The target is an integron gene cassette protein from Actinomycetes: MTSDTRLADCLRDHAAGGYPVTHVVESVCDCGGREFRVAVDDTEGWAERFCVACESITAIADSAEHWDDAEPGECECPCGGATFAAAVGFALHADGEVGWVSLGLRCLTDDTVGVYTDWKIDYLPSRHLLDRA

The starting antibody Fv, numbered sequentially along each chain, is: VH: DVQLQESGPSLVKPSQTLSLTCSVTGDSITSKAWSWIRKFPGNRLEYMGYVNTQGLSNYNPSLKSRISITRDTSKNQYYLDLNSVTTEDTATYYCANVLGGYWGQGTLVTVSA VL: DIVLTQSPATLSVTPGNSVSLSCRASQSVGDSLHWYQQKSHESPRLLIKYASELLSGIPSRFSGSGSGTDFTLSINSVETEDFGMYFCQQFDLRSITFGGGTKLEIK

Structure prediction before any mutation:
Amino acid sequence: MTSDTRLADCLRDHAAGGYPVTHVVESVCDCGGREFRVAVDDTEGWAERFCVACESITAIADSAEHWDDAEPGECECPCGGATFAAAVGFALHADGEVGWVSLGLRCLTDDTVGVYTDWKIDYLPSRHLLDRA
Amino acid sequence: DVQLQESGPSLVKPSQTLSLTCSVTGDSITSKAWSWIRKFPGNRLEYMGYVNTQGLSNYNPSLKSRISITRDTSKNQYYLDLNSVTTEDTATYYCANVLGGYWGQGTLVTVSA
Amino acid sequence: DIVLTQSPATLSVTPGNSVSLSCRASQSVGDSLHWYQQKSHESPRLLIKYASELLSGIPSRFSGSGSGTDFTLSINSVETEDFGMYFCQQFDLRSITFGGGTKLEIK
Repeated sequence: MTSDTRLADCLRDHAAGGYPVTHVVESVCDCGGREFRVAVDDTEGWAERFCVACESITAIADSAEHWDDAEPGECECPCGGATFAAAVGFALHADGEVGWVSLGLRCLTDDTVGVYTDWKIDYLPSRHLLDRA
Repeated sequence: DVQLQESGPSLVKPSQTLSLTCSVTGDSITSKAWSWIRKFPGNRLEYMGYVNTQGLSNYNPSLKSRISITRDTSKNQYYLDLNSVTTEDTATYYCANVLGGYWGQGTLVTVSA
Repeated sequence: DIVLTQSPATLSVTPGNSVSLSCRASQSVGDSLHWYQQKSHESPRLLIKYASELLSGIPSRFSGSGSGTDFTLSINSVETEDFGMYFCQQFDLRSITFGGGTKLEIK
């Protein structure tokens, strides 16, 4: 039915930093592709995606601003699958600025969903990150 | 369809900067990530780095102190600059997309006094 | 850095026979292992991506297998056009390396 509904619910159930995720935005490549390989840096709060359809490589959220600081590793599902649907969960402050970013992935091999990393956004402005899933 | 073409000097002196251009036709330079790869005498390949769809570059750690990969979206080209070359940098240089379905023809660059 | 070790370095084969080429990674690369062919005076050509996915236009006599650290490229009934260099490559978005190559030559 709606595996993206499960991914969105997974992100909304995630309480990173103690704040609820209020916005979930699916990752969609400029080519229209929705299937990705993904790398994250757990310690720096950093993520990038590789579009399987067109092979674009794109930083997620504010990761472009921290490009040189990251030591990322590619994500793998416990089943061994490495191709995902992706979505970003945003926890917003009352003023609409982003306070936390969470990366949710759904394995395209066995439909397992999970939050693979999250990180705090402690600077302003940050609302533009909603366009950078 | 997608075509890549390397251009630049075939001879560079030690300590100079090796500068190459890759011209891309059949696709926008911003739609993919694009790489430089070189083949040494003796058939060893080395992945040098890539520039991503946002213009950010990732480099082989062994080259990071002296390499720059950049692009010019208005010309649909991307570039390699390799500083402080030695004779050990003599190789055939290729441009390619990152998971190498498309390759240029390659250009031999000799580093010699 | 991940080291890819290819064996044998040179493989002599009579056309019509089958061969297997080995690539071993120094640590697990999952299925992110890709195979290239390079003939004399040509650019490399991607044959197989993600260990076993044959690219469009590549003859079905080529196949790939393996995961983790041990990978094999197989060529059933080698044809004269198959002689040349074969390279494995691991591609983990931020860590990209090639193996040293196997030369496939006529016996």

All structures and effects on binding are computed, not measured, and reflect a structure prediction model's assessment of the interface.

What follows from mutating VH leucine 99 to tyrosine and VL leucine 93 to lysine? The variant is a much poorer predicted binder and cannot be placed reliably on the target. Originally, VL Leu93 in CDR-L3 rests against the target's Ala39, Glu48 and Phe50, while VH Leu99 in CDR-H3 only grazes target Glu55. A charged lysine may suit that partly nonpolar patch badly, but either mutation could be responsible. The starting sequence remains the working design.

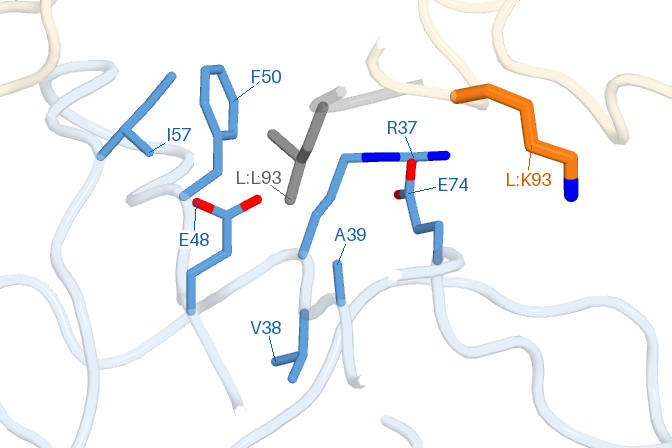
VL leucine 93 to lysine, overlaid on the earlier pose near target Ala39, Glu48 and Phe50, with the old side chain gray, the new one orange and target residues blue. Each close-up shows one of several predicted models, with close polar atoms joined by dashes; the text follows the consensus of the predictions, so the two can differ.

How does the design fare with VH tyrosine 50 to asparagine and VL aspartate 92 to glutamate? It becomes a far poorer predicted binder, with no dependable pose, so neither is kept. VH Tyr50 in CDR-H2 lies against target Ile57, and asparagine offers much less nonpolar surface. VL Asp92 sits near the like charge of target Glu74, a mismatch that glutamate would preserve.

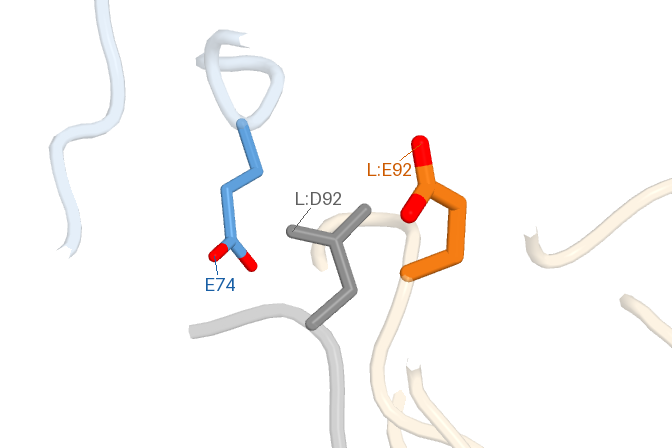
VL aspartate 92 to glutamate, overlaid on the earlier pose beside target Glu74.

What does VH leucine 56 to tyrosine do alone? It gives a poorer predicted binder and is dropped. Both side chains at this CDR-H2 position meet the target's helical Ala64 and Trp67, and VH Tyr50 even gains a hydrogen bond to target Glu48. The contacts do not explain the decline, though the larger ring may fit less comfortably.

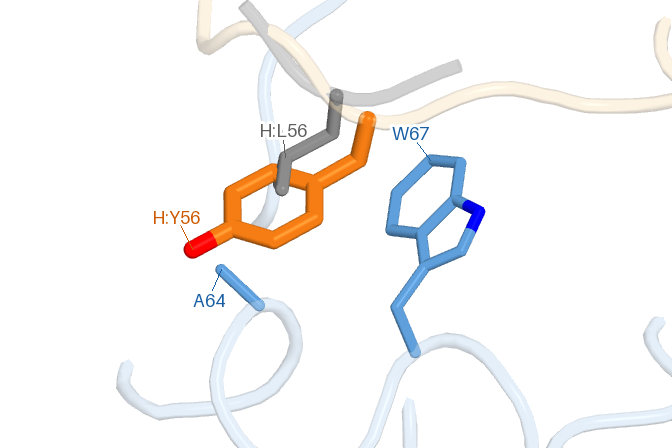
VH leucine 56 to tyrosine, with target Ala64 and Trp67.

What about VL serine 32 to alanine? The result is a comparable predicted binder, and serine stays. Either residue at this CDR-L1 position just brushes target Arg37, so the hydroxyl seems to contribute little. Elsewhere, VL Asp92 gains contact with target Glu74, while VH Asn52 loses contact with target Trp67.

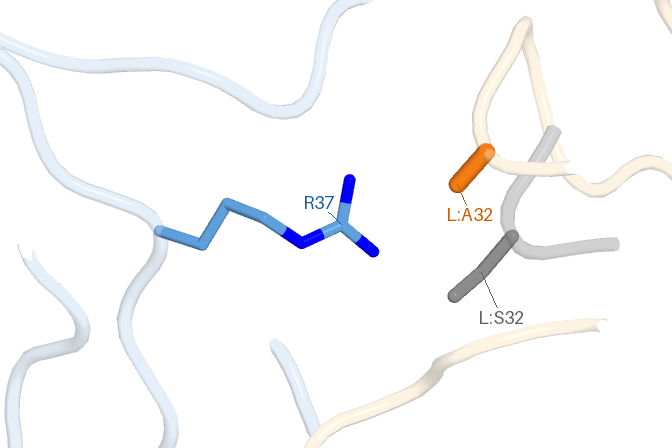
VL serine 32 to alanine, with target Arg37.

The next step combines VH serine 31 to alanine with VH asparagine 52 to aspartate. What happens? A much poorer predicted binder emerges, without a trustworthy pose, and both are discarded. VH Ser31 in CDR-H1 hardly reaches target Cys54 and Ser56, whereas VH Asn52 lies against target Ile57 and Trp67. A negative charge beside those nonpolar groups could be costly, although the mutations are not separated.

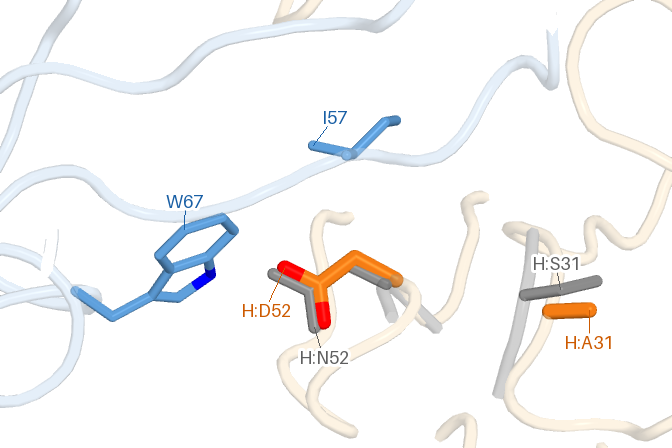
VH serine 31 to alanine and asparagine 52 to aspartate, with target Ile57 and Trp67.

How do VH asparagine 52 to glutamine and VH asparagine 58 to histidine compare? Together they make a better predicted binder, which becomes the working design. VH Gln52 remains neutral and keeps the contacts with target Ile57 and Trp67, and VH His58 skims Trp67 as asparagine did. VH Thr53 actually loses its contact with target Ser56 and its hydrogen bond to target Thr58. The contacts leave the gain unexplained, and neither mutation can be credited alone.

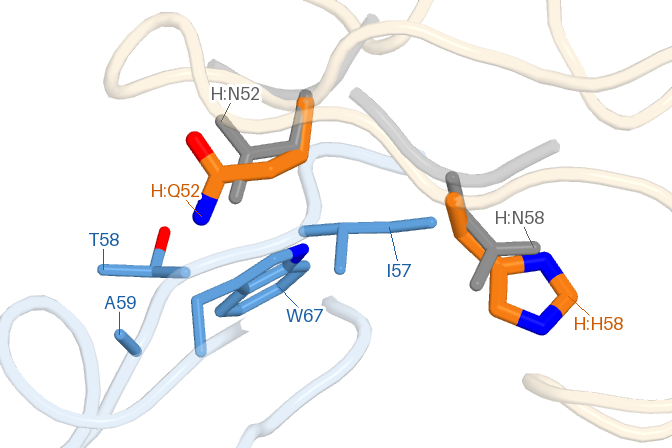
VH asparagine 52 to glutamine and asparagine 58 to histidine, with target Ile57 and Trp67.

What is the effect of VL arginine 94 to serine? This is a better predicted binder, and serine joins the working design. The CDR-L3 position gives up a salt bridge to target Glu48 but still touches target Pro72. Meanwhile, VH Gln52 forms a hydrogen bond to Glu48, VH His58 meets target Trp46, and VH Thr53 regains target Ser56. The small side chain probably leaves room for CDR-H2 to settle in, which may be worth more than the salt bridge.

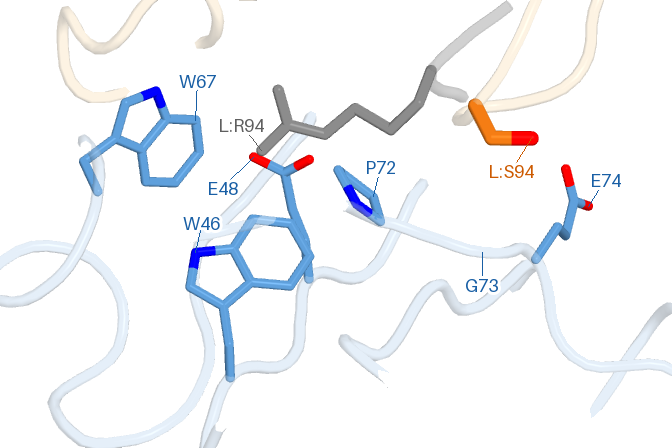
VL arginine 94 to serine, with target Trp46, Glu48 and Pro72.

What comes of VH lysine 32 to arginine with VL serine 94 to arginine? The pair yields a far poorer predicted binder and is set aside. The salt bridge to target Glu48 returns, while VH Gln52 loses its bond to Glu48 and VH His58 leaves target Trp46, supporting the idea of competition for space. VH Arg32 grazes target Cys54, Glu55 and Ser56, where lysine made no stable contact, and may add a cost of its own. New CDR-H3 hydrogen bonds to Glu55 do not compensate.

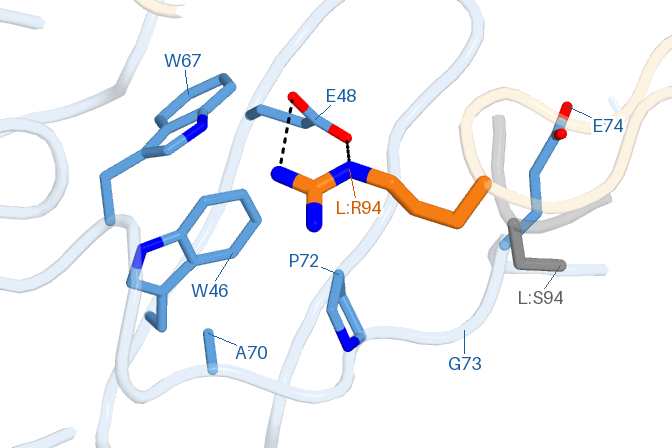
VL serine 94 to arginine, with target Trp46, Glu48 and Pro72.

Where do VH leucine 56 to serine and VL aspartate 92 to histidine lead? They lead to a much poorer predicted binder, so the working design stands. VH Ser56 still touches target Ala64 but no longer covers target Trp67. VL His92 keeps contact with target Glu74 and removes the like-charge pairing, and CDR-H2 gains hydrogen bonds to target Glu48 and Thr58. Uncovering the tryptophan is a plausible cost, but histidine could also contribute.

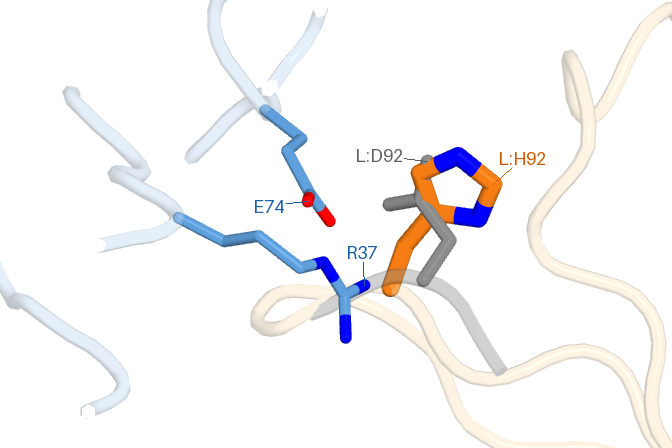
VL aspartate 92 to histidine, with target Arg37 and Glu74.

And VH leucine 56 to glycine by itself? The variant is a poorer predicted binder and is not retained. Glycine loses target Ala64 and scarcely reaches target Trp67. VH Gln52 also loses its hydrogen bond to target Glu48, though VH Thr53 gains one to target Thr58. With tyrosine also falling short, this helical surface seems to prefer a medium-sized nonpolar partner.

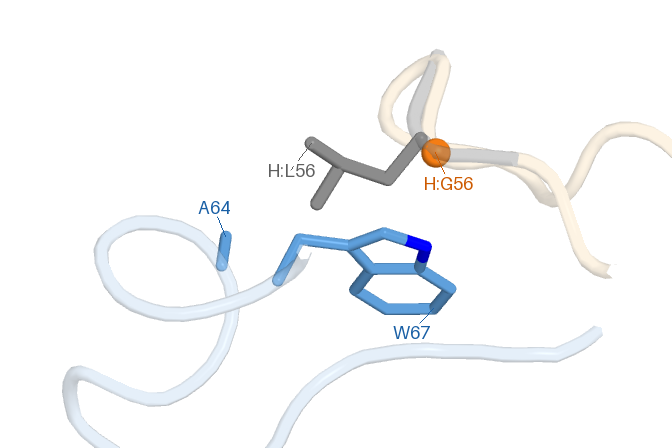
VH leucine 56 to glycine, with target Ala64 and Trp67.

What results from VH tyrosine 50 to arginine plus VL serine 32 to phenylalanine? The Fv is a far poorer predicted binder with no convincing placement, and neither carries forward. Arginine would put a charge where the ring meets target Ile57, and phenylalanine would add bulk beside target Arg37. Either might disrupt the fit.

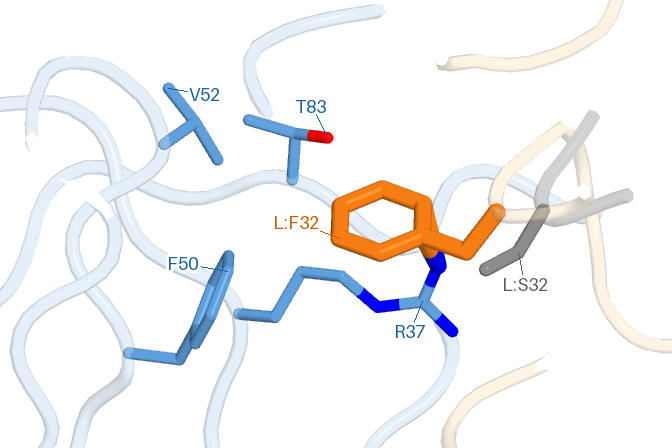
VL serine 32 to phenylalanine, with target Arg37 and Phe50.

How does a step with VH serine 57 to glutamate and VH leucine 99 to methionine turn out? It produces a much poorer predicted binder, and both are dropped. VH Glu57 preserves the backbone hydrogen bond to target Trp67. VH Met99 keeps target Glu55 and adds target Phe50, while VL Asp92 loses contact with target Glu74. These shifts hardly account for the decline, though extra negative charge may be unwelcome against an acidic target.

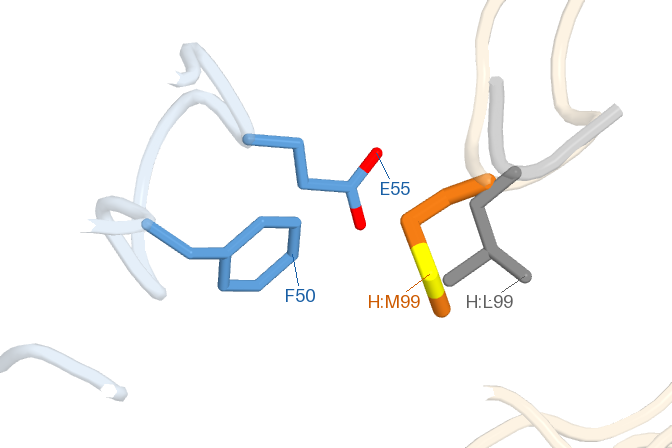
VH leucine 99 to methionine, with target Phe50 and Glu55.

What happens with VH valine 98 to leucine and VL leucine 93 to threonine? This Fv is a far poorer predicted binder, lacking a reliable pose, and is passed over. In the working design, VH Val98 presses on target Ile57, and VL Leu93 spans target Val38, Ala39, Phe50 and Ile57, with a backbone hydrogen bond to target Glu74. A longer residue at VH 98 might crowd Ile57, while the shorter, more polar threonine might leave the patch underfilled.

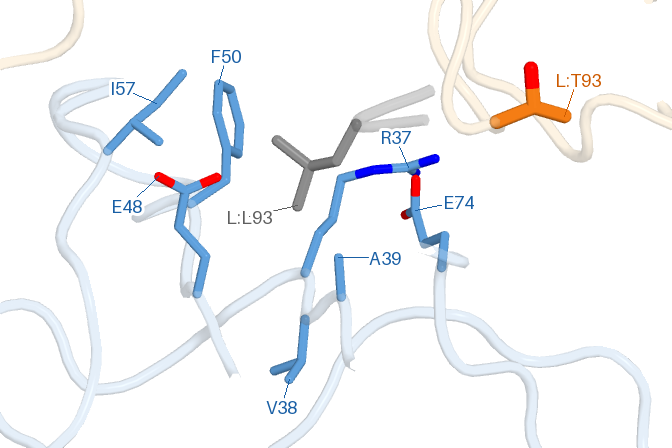
VL leucine 93 to threonine, overlaid on the earlier pose near target Val38, Ala39, Phe50 and Ile57.

What does VH leucine 99 to serine do on its own? It makes a much poorer predicted binder with no credible pose, so leucine stays. Its one contact in the working design, against target Glu55, seems too modest to explain so large an effect. Leucine may also help shape the short CDR-H3 loop, which would fit the poor showing of the tyrosine and methionine variants, though those carry second mutations.

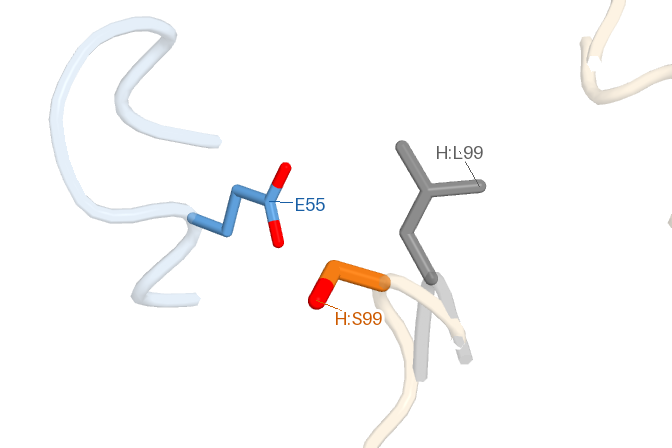
VH leucine 99 to serine, overlaid on the earlier pose beside target Glu55.

How about VL serine 32 to glutamine with VL phenylalanine 91 to aspartate? The outcome is a far poorer predicted binder that cannot be positioned with confidence, and neither is adopted. VL Phe91 in CDR-L3 rests on target Phe50, so aspartate would trade an aromatic pairing for a charge against a nonpolar ring. That is a likely penalty, although the longer glutamine near target Arg37 may share the blame.

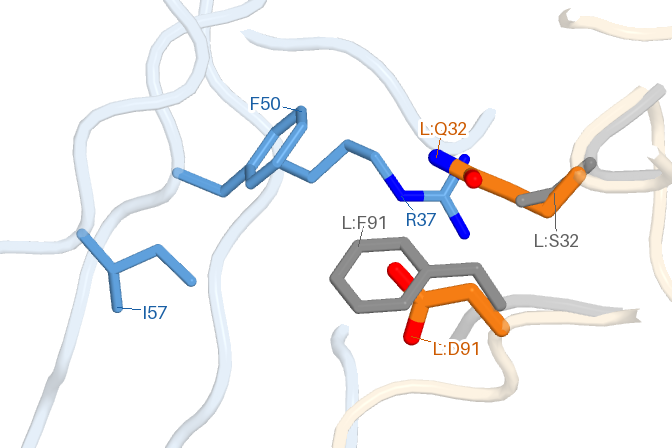
VL serine 32 to glutamine and phenylalanine 91 to aspartate, with target Arg37 and Phe50.

What is the effect of VH threonine 53 to serine? The variant is about as good a predicted binder, and threonine is retained. Both residues make two hydrogen bonds to the backbone of target Ile57, one from their own backbone. Serine exchanges packing against target Ser56 and Ile57 for a hydrogen bond to Ser56. The shared bonds apparently matter more than the methyl group.

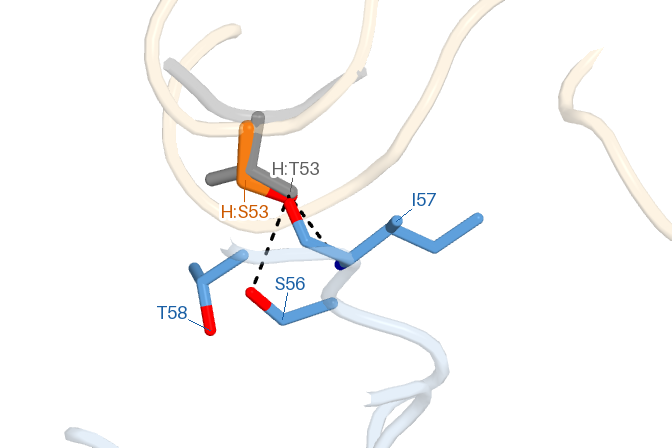
VH threonine 53 to serine, with target Ser56 and Ile57.

What follows from VL aspartate 92 to serine and VL leucine 93 to isoleucine? The combination is a better predicted binder and becomes the working design. VL Ser92 replaces the like-charge pairing with a hydrogen bond to target Glu74. VL Ile93 keeps target Val38, Ala39 and Phe50 and the backbone bond to Glu74, trading target Ile57 for Glu48 and Arg49. Relieved repulsion and altered packing could both help, but their shares are unknown.

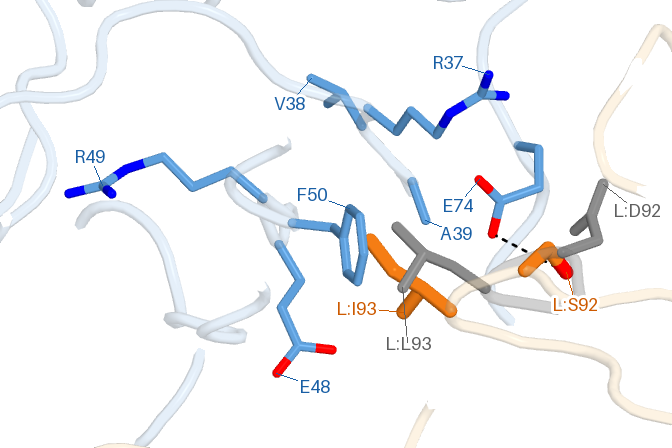
VL aspartate 92 to serine and leucine 93 to isoleucine, with target Ala39, Phe50 and Glu74.

The best design overall carries VH Gln52 and His58 with VL Ser92, Ile93 and Ser94. It is a far better predicted binder than the start, with a confidently modelled interface: VH: DVQLQESGPSLVKPSQTLSLTCSVTGDSITSKAWSWIRKFPGNRLEYMGYVQTQGLSHYNPSLKSRISITRDTSKNQYYLDLNSVTTEDTATYYCANVLGGYWGQGTLVTVSA VL: DIVLTQSPATLSVTPGNSVSLSCRASQSVGDSLHWYQQKSHESPRLLIKYASELLSGIPSRFSGSGSGTDFTLSINSVETEDFGMYFCQQFSISSITFGGGTKLEIK

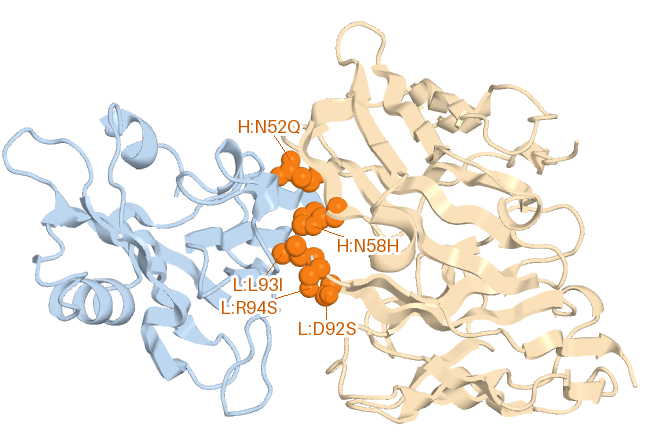
The whole final complex, with the target pale blue, the binder pale orange and side chains that differ from the start as orange spheres.

For this target, the predictions favor nonpolar cover over its hydrophobic residues. VH Ala33, Tyr50 and Val98 surround target Ile57, VH Leu56 covers target Ala64 and Trp67, and VL Phe91 and Ile93 meet target Phe50. Leucine is also preferred at VH 99.

Around these, they favor mostly neutral hydrogen-bonding side chains: VH Gln52 and His58 toward target Glu48, threonine or serine at VH 53 along the target's Ile57 backbone, and VL Ser92 beside target Glu74. A small serine suits VL 94, while serine or alanine serves at VL 32. Salt bridges link VL Asp31 to target Arg37 and the framework residue VL Lys49 to target Glu55, though no step tests them.

The clearest things to avoid are arginine at VL 94, tyrosine or glycine at VH 56, and serine at VH 99. Paired mutations suggest, less firmly, keeping new charges away from the hydrophobic patches and avoiding an acidic side chain beside target Glu74.